Mutating a nanobody against a Streptomyces serine/threonine protein kinase

The target is a serine/threonine protein kinase from an unclassified Streptomyces, possibly just one domain of it.

Target sequence: MRLRRPASTAAAAVAIAAATALAASPAHAAEQWITFSYESPSGGWGYSTVTTGTSLKQLTCDQGTPDGLRTVSHLTMPNGNVHTLHASQGSGKCIDGSYSPMRGTYTLRVCLRNGAYGTDRHCDQNTFQY

Starting nanobody, numbered sequentially rather than by an antibody scheme: QVQLQESGGGTVQPGGSLKLSCSAAPEIFSKAYAMGWFRQAPGQEREFVAGIFSKGGFPYYADSVKGRFTISRDNAMNAVYLQMNSVKAEDTAVYYCAALLGKRSFNTASNYDYWGQGTQVTVSS

The two are predicted to dock like this:
Amino acid sequence: MRLRRPASTAAAAVAIAAATALAASPAHAAEQWITFSYESPSGGWGYSTVTTGTSLKQLTCDQGTPDGLRTVSHLTMPNGNVHTLHASQGSGKCIDGSYSPMRGTYTLRVCLRNGAYGTDRHCDQNTFQY
Amino acid sequence: QVQLQESGGGTVQPGGSLKLSCSAAPEIFSKAYAMGWFRQAPGQEREFVAGIFSKGGFPYYADSVKGRFTISRDNAMNAVYLQMNSVKAEDTAVYYCAALLGKRSFNTASNYDYWGQGTQVTVSS
Repeated sequence: MRLRRPASTAAAAVAIAAATALAASPAHAAEQWITFSYESPSGGWGYSTVTTGTSLKQLTCDQGTPDGLRTVSHLTMPNGNVHTLHASQGSGKCIDGSYSPMRGTYTLRVCLRNGAYGTDRHCDQNTFQY
Repeated sequence: QVQLQESGGGTVQPGGSLKLSCSAAPEIFSKAYAMGWFRQAPGQEREFVAGIFSKGGFPYYADSVKGRFTISRDNAMNAVYLQMNSVKAEDTAVYYCAALLGKRSFNTASNYDYWGQGTQVTVSS
């Protein structure tokens, strides 16, 4: 994996001190996206992130007031495959998955659910390009 | 008119602490999906440090600062803060406050819609 940097706003930078710290160069900066569920009436909610890199990481976390609901994320990949994760171990607990990255359109949807086979509720989603 | 204004930069010894502030115009603060802190050391691109999302005031941190920095917000003051503890030489940079209005990648500087002027933090003995 190599180094490509997006052009940022203006700052002309000179890498004098940073060169003394490290020999490594180059990786693309990992990008991250987040989707939050809506809050349940009891105050439970959750979120999921997607982080790019040499693999693509889907992290899903339950949050908020413990309410017996799990957080469920659905990551739709550019090829249409869907990866579903359940954060079912209580508020503040997370689960992850890792996949081969691909360029294209992703949809990251996050919902709350009662049990593994219940109906998705309180869903929101983010559609993004990578 | 000034839309985001950082303050609180300065020189600090390794292991020390410093608190940065960002004052935002009310219309930017109320519309922001996230407020974020980025930093830029000489010869480097701007890098994400921490963000705080309007959803629940939820904070999110770059791995390099987790456990050392704390982001917070004050809705009455339209302000965001970065408490920097246990600072290291590698934290030396210009720190920028920024606002993200859309649900784009939150750690990608080019997605941010409004920027402050930056405040210098220098970690030196």

All structures and outcomes described here are computed predictions, not laboratory measurements.

Design 1. On this prediction, N to K at position 107 would make binding far weaker. In the parent sequence, this CDR3 asparagine hydrogen bonds to the backbone of target A30 and Q32, forms another hydrogen bond with Q32, and rests against E31 and Q32. With lysine, no reliable pose emerges. A short amide can both donate and accept hydrogen bonds, which a long amine probably cannot reproduce here.

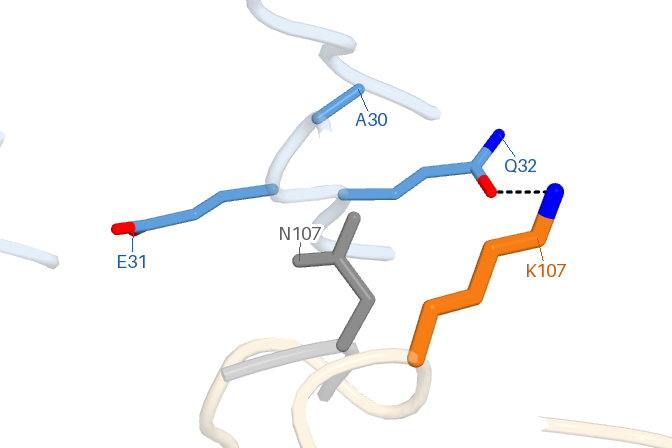
N to K at position 107 near target A30, E31 and Q32, with the old side chain gray, the new one orange and target residues blue. The close-ups each come from a single predicted structure, whose polar contacts are dashed; only those that persist from model to model count as bonds in the text.

Design 2. When K to Y at position 55 is introduced into the parent sequence, predicted binding is essentially unchanged. The CDR2 lysine lies against target F36, whereas tyrosine finds no lasting contact. The pose shifts, and binder F58 loses touch with target Y47. These losses seem to cost little, but with nothing gained, K55 stays.

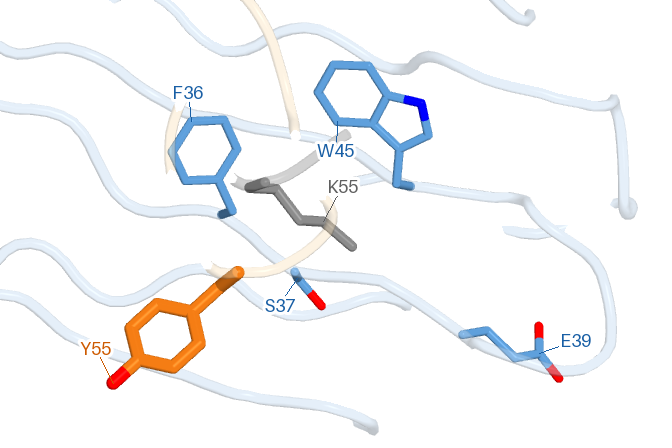
K to Y at position 55, with target F36, S37, E39 and W45.

Design 3. With S to E at position 105, the binder is expected to grip the target less well. The CDR3 serine hydrogen bonds to the backbone of target Q32 and sits against W33. Glutamate keeps both interactions and adds packing on target E31 and Q32, while binder N107 loses its contact with E31. The larger side chain may crowd its neighbor, and it brings a negative charge close to an acidic residue.

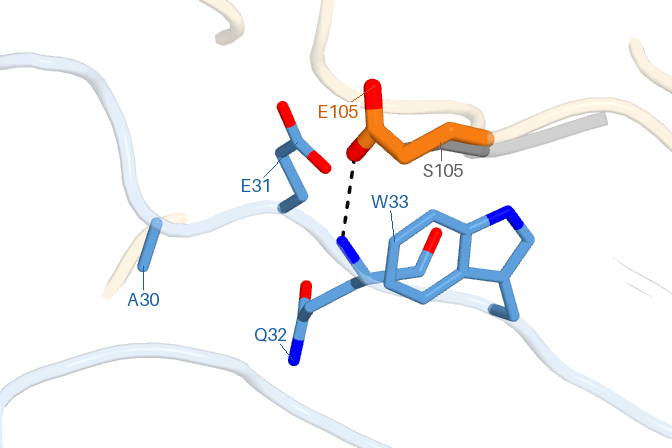
S to E at position 105, with target A30, E31, Q32 and W33.

Design 4. Assuming the binder acquires F to S at position 58, the modelled complex will be far less stable. The CDR2 phenylalanine covers target I34, F36, W45 and Y47, a hydrophobic patch on the strands. Serine only grazes the aromatic residues. Binder Y33 picks up packing on target I34 and F36, but binder N107 loses a hydrogen bond to target Q32. A small polar group probably leaves too much of the patch uncovered.

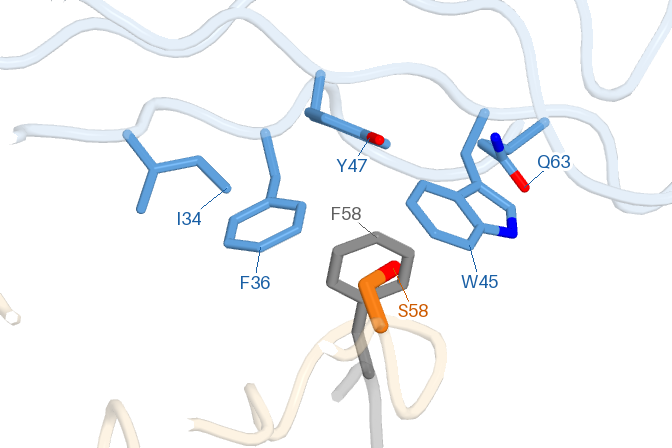
F to S at position 58, with target I34, F36, W45, Y47 and Q63.

Design 5. On this prediction, F to Y at position 106 would weaken binding greatly. The CDR3 phenylalanine makes a backbone-to-backbone hydrogen bond with target Q32 and packs against Q32, W33 and I34. Tyrosine retains all of this and adds a hydrogen bond to Q32, but the pose moves. The contacts do not explain so large a loss, though the added hydroxyl may be hard to accommodate.

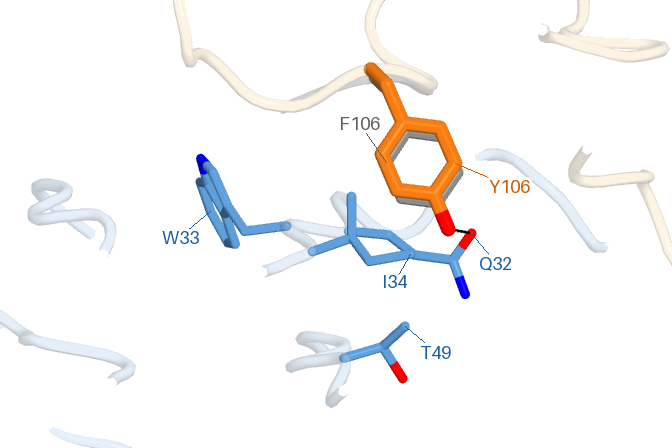
F to Y at position 106, with target Q32, W33, I34 and T49.

Design 6. When S to R at position 105 enters the parent sequence, computed binding is much weakened. Serine's hydrogen bond to the target Q32 backbone and its contact with W33 give way to a complex that cannot be placed with confidence. Since both charges have now fared poorly here, size looks a likelier problem than charge.

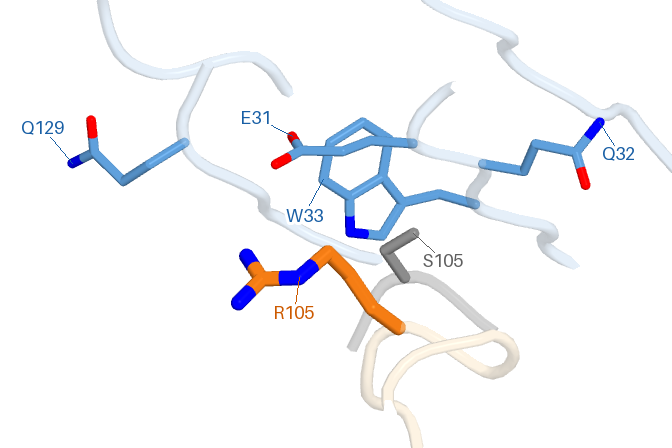
S to R at position 105, with target E31, Q32, W33 and Q129.

Design 7. With F to V at position 58, the binder has a weaker predicted grip. Valine still rests on target W45 and Y47, but gives up the phenylalanine's contacts with I34 and F36. The loss is smaller than with serine, suggesting that hydrophobic character helps but that valine is too short to span the patch.

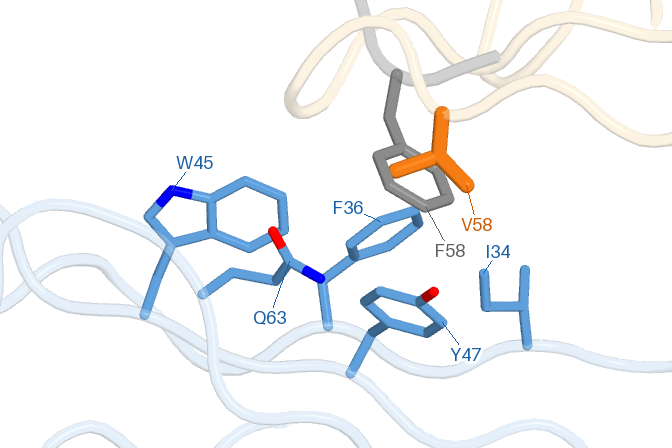
F to V at position 58, with target I34, F36, W45, Y47 and Q63.

Design 8. If the binder acquires Y to R at position 60, the complex is predicted to be about as stable as before. The CDR2 tyrosine hydrogen bonds to target Q32 and leans on T49. Arginine merely brushes Q32, I34, Y47 and T49, and binder N107 loses a hydrogen bond to target Q32. The contacts do not show why this is tolerated, and the parent sequence remains the starting nanobody.

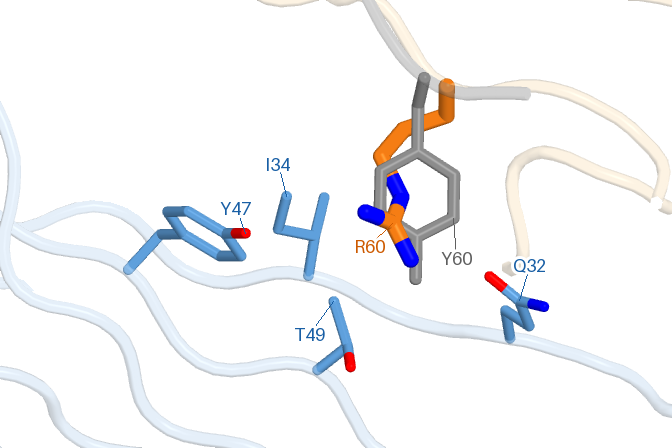
Y to R at position 60, with target Q32, I34, Y47 and T49.

Design 9. On this prediction, S to M at position 105 would make binding much weaker. No dependable pose is found, so nothing can be said of what replaces serine's contacts with target Q32 and W33. Methionine is uncharged, which strengthens the inference that this position suits a small side chain and tolerates long ones poorly.

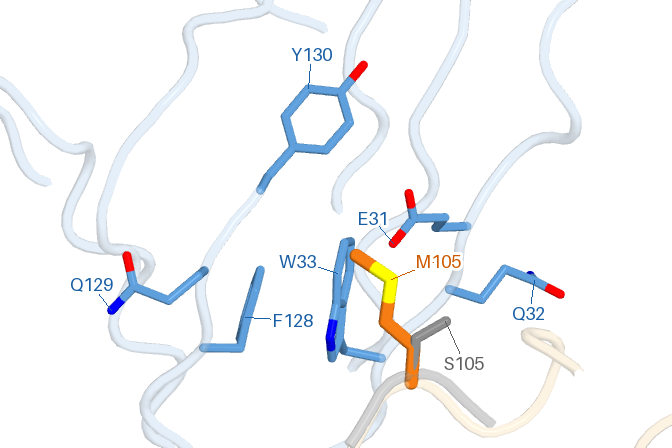
S to M at position 105, laid onto the parent's pose, with target E31, Q32, W33, F128, Q129 and Y130.

Design 10. When G to F at position 56 is introduced, predicted binding improves. The CDR2 glycine has no side chain and makes no steady contact with the target. Phenylalanine reaches target Y38 and W45 on the strands and P41 in a loop. Aromatic rings pack well against proline and against one another, so the gain probably comes from burying more nonpolar surface. This design becomes the parent sequence.

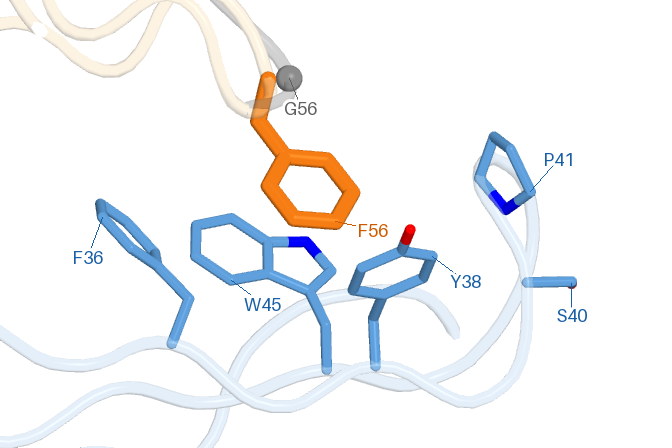
G to F at position 56, with target F36, Y38, S40, P41 and W45.

Design 11. With Y to W at position 60, the binder is expected to grip the target better. In the current parent, the tyrosine hydrogen bonds to target Q32 and packs against that same residue. Tryptophan keeps a hydrogen bond to Q32 while settling onto target Y47 and T49. Its broader ring likely covers more of the strand surface while still offering a polar group. W60 joins F56 in the parent sequence.

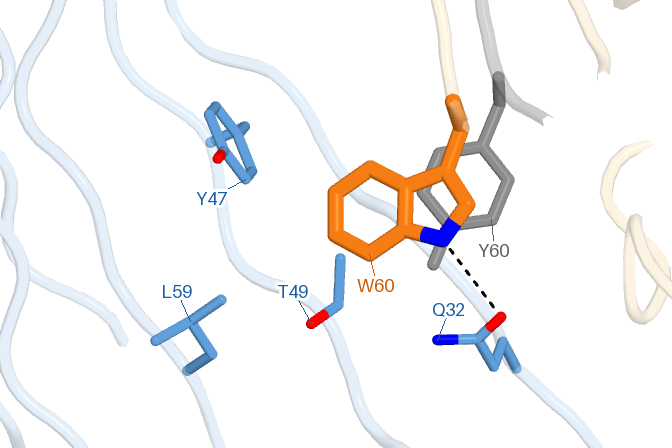
Y to W at position 60, with target Q32, Y47, T49 and L59.

Design 12. Assuming the binder acquires F to I at position 106, the computed complex will be less stable. Isoleucine preserves the backbone hydrogen bond with target Q32 but loses the packing on Q32, W33 and I34. Binder K103 trades its backbone bond with target N126 for a bond to the Q125 backbone. Binder S105 loses its bond to target Q32, and binder F58 leaves target I34. New packing of binder W60 on target Q32 and binder R104 on target W33 does not compensate. A branched side chain seems a poor substitute for the flat ring.

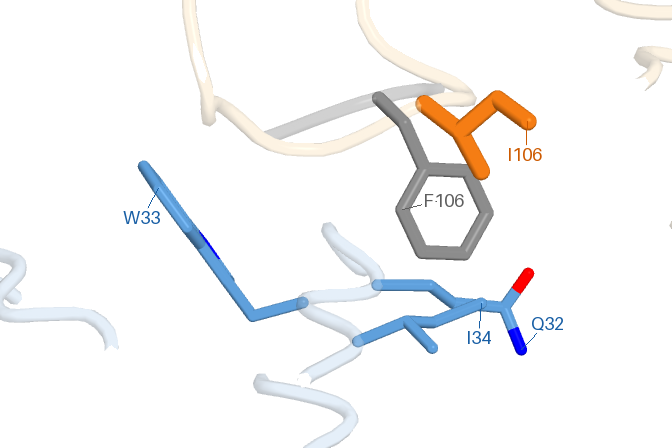
F to I at position 106, with target Q32, W33 and I34.

Design 13. On this prediction, K to R at position 55 would make no real difference to binding. In the current parent, the lysine packs on target F36 and Y38 and hydrogen bonds to Y38. Arginine, also long and positively charged, does the same. Together with the earlier tyrosine result, this suggests a tolerant position, and K55 is retained.

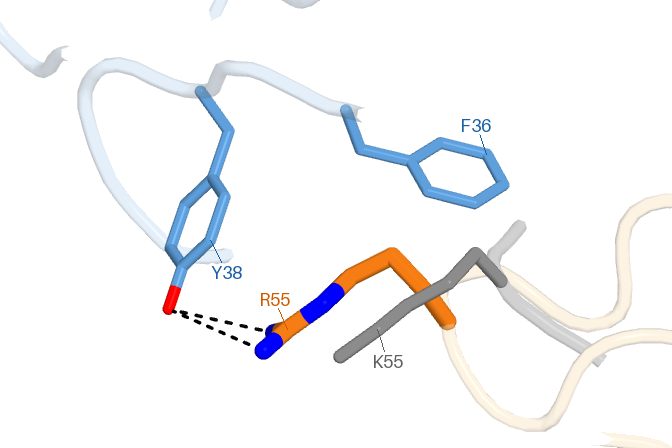
K to R at position 55, with target F36 and Y38.

Design 14. When T to Y at position 108 is introduced into the parent sequence, modelled binding is weakened. At this CDR3 position, both residues only skim target E31. The pose shifts, with binder W60 gaining contact with target Q32 and binder S105 with target E31. These contacts do not account for the loss, although the bulky ring evidently finds no useful surface of its own.

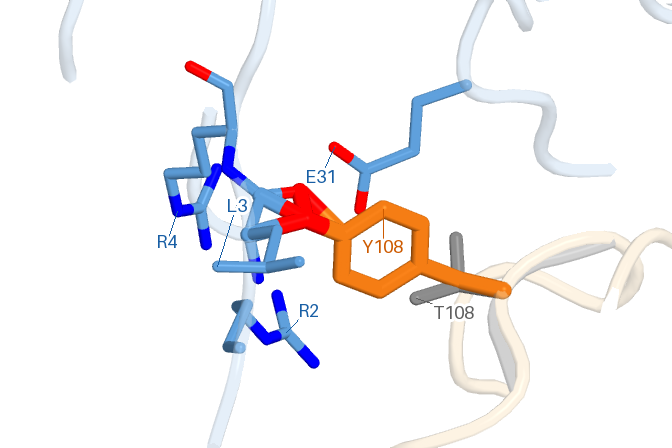
T to Y at position 108, with the old binder laid onto the new pose, near target R2, L3, R4 and E31.

Design 15. With F to L at position 58, the binder is predicted to grip the target better. Leucine gives up target I34 but holds F36, W45 and Y47. It reaches farther than valine, which misses F36, and is far more hydrophobic than serine. The contacts alone do not explain its advantage over phenylalanine. It may fit better alongside binder F56 and W60, which were absent when serine and valine were tried. L58 is carried forward.

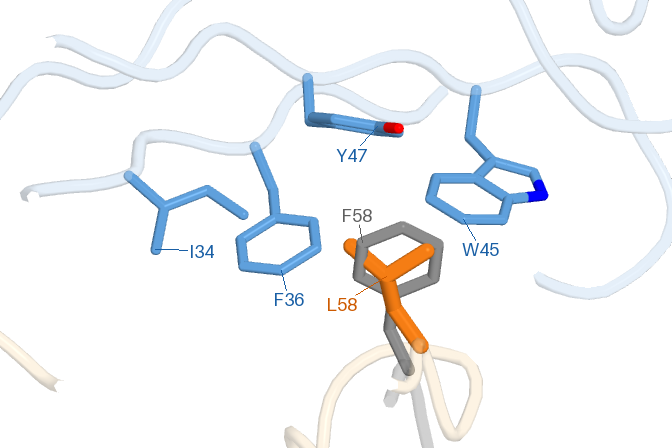
F to L at position 58, with target I34, F36, W45 and Y47.

Design 16. If the binder acquires F to T at position 106, the complex is expected to be less stable. Threonine keeps the backbone pairing with target Q32 and adds further hydrogen bonds to that residue, but the packing on Q32, W33 and I34 disappears. The pose shifts, and binder W60 loses its hold on target Q32, Y47 and T49. Extra hydrogen bonds apparently cannot replace the fit of phenylalanine, so the parent sequence stands.

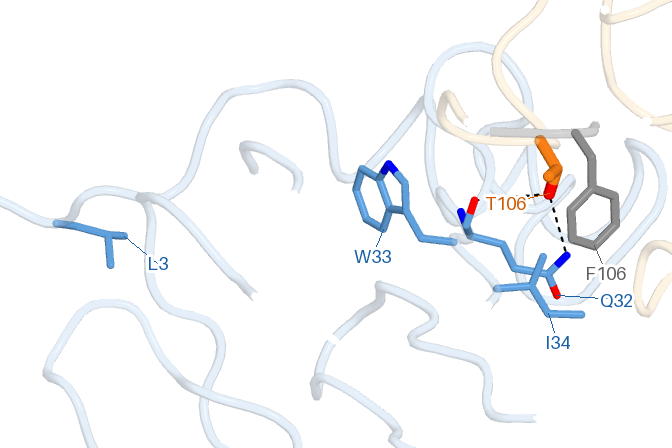
F to T at position 106, with target L3, Q32, W33 and I34.

The best design overall is design 15, which combines G to F at position 56, F to L at position 58 and Y to W at position 60. It is predicted to bind far better than the starting nanobody, and its interface is modelled with confidence.

Final sequence: QVQLQESGGGTVQPGGSLKLSCSAAPEIFSKAYAMGWFRQAPGQEREFVAGIFSKFGLPWYADSVKGRFTISRDNAMNAVYLQMNSVKAEDTAVYYCAALLGKRSFNTASNYDYWGQGTQVTVSS

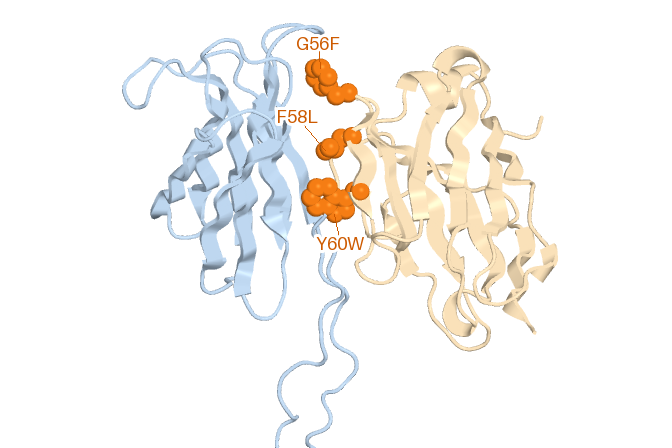
The whole final complex, with the target pale blue, the binder pale orange and the side chains that differ from the start shown as orange spheres.

Against this target, the predictions favor a CDR3 that keeps its close fit to target residues A30 through I34. That means a small serine at binder position 105, phenylalanine at 106 and a short amide at 107. Binder K103 adds a salt bridge to target D124 and binder Y33 bonds to the target I34 backbone, while binder F53 covers target I34 and F36. These positions were not varied, so their importance is inferred from contacts alone.

In CDR2, the predictions favor hydrophobic coverage of the target's aromatic surface: a ring at binder position 56 for target Y38, P41 and W45, leucine at 58 for target F36, W45 and Y47, and tryptophan at 60 to lie on target Y47 and T49 while bonding to Q32. Binder position 55 appears permissive. The mutations to avoid, on these predictions, are long side chains at 105, lysine at 107, tyrosine at 108, short side chains at 58, and any of the replacements tried at 106, even the closely related tyrosine.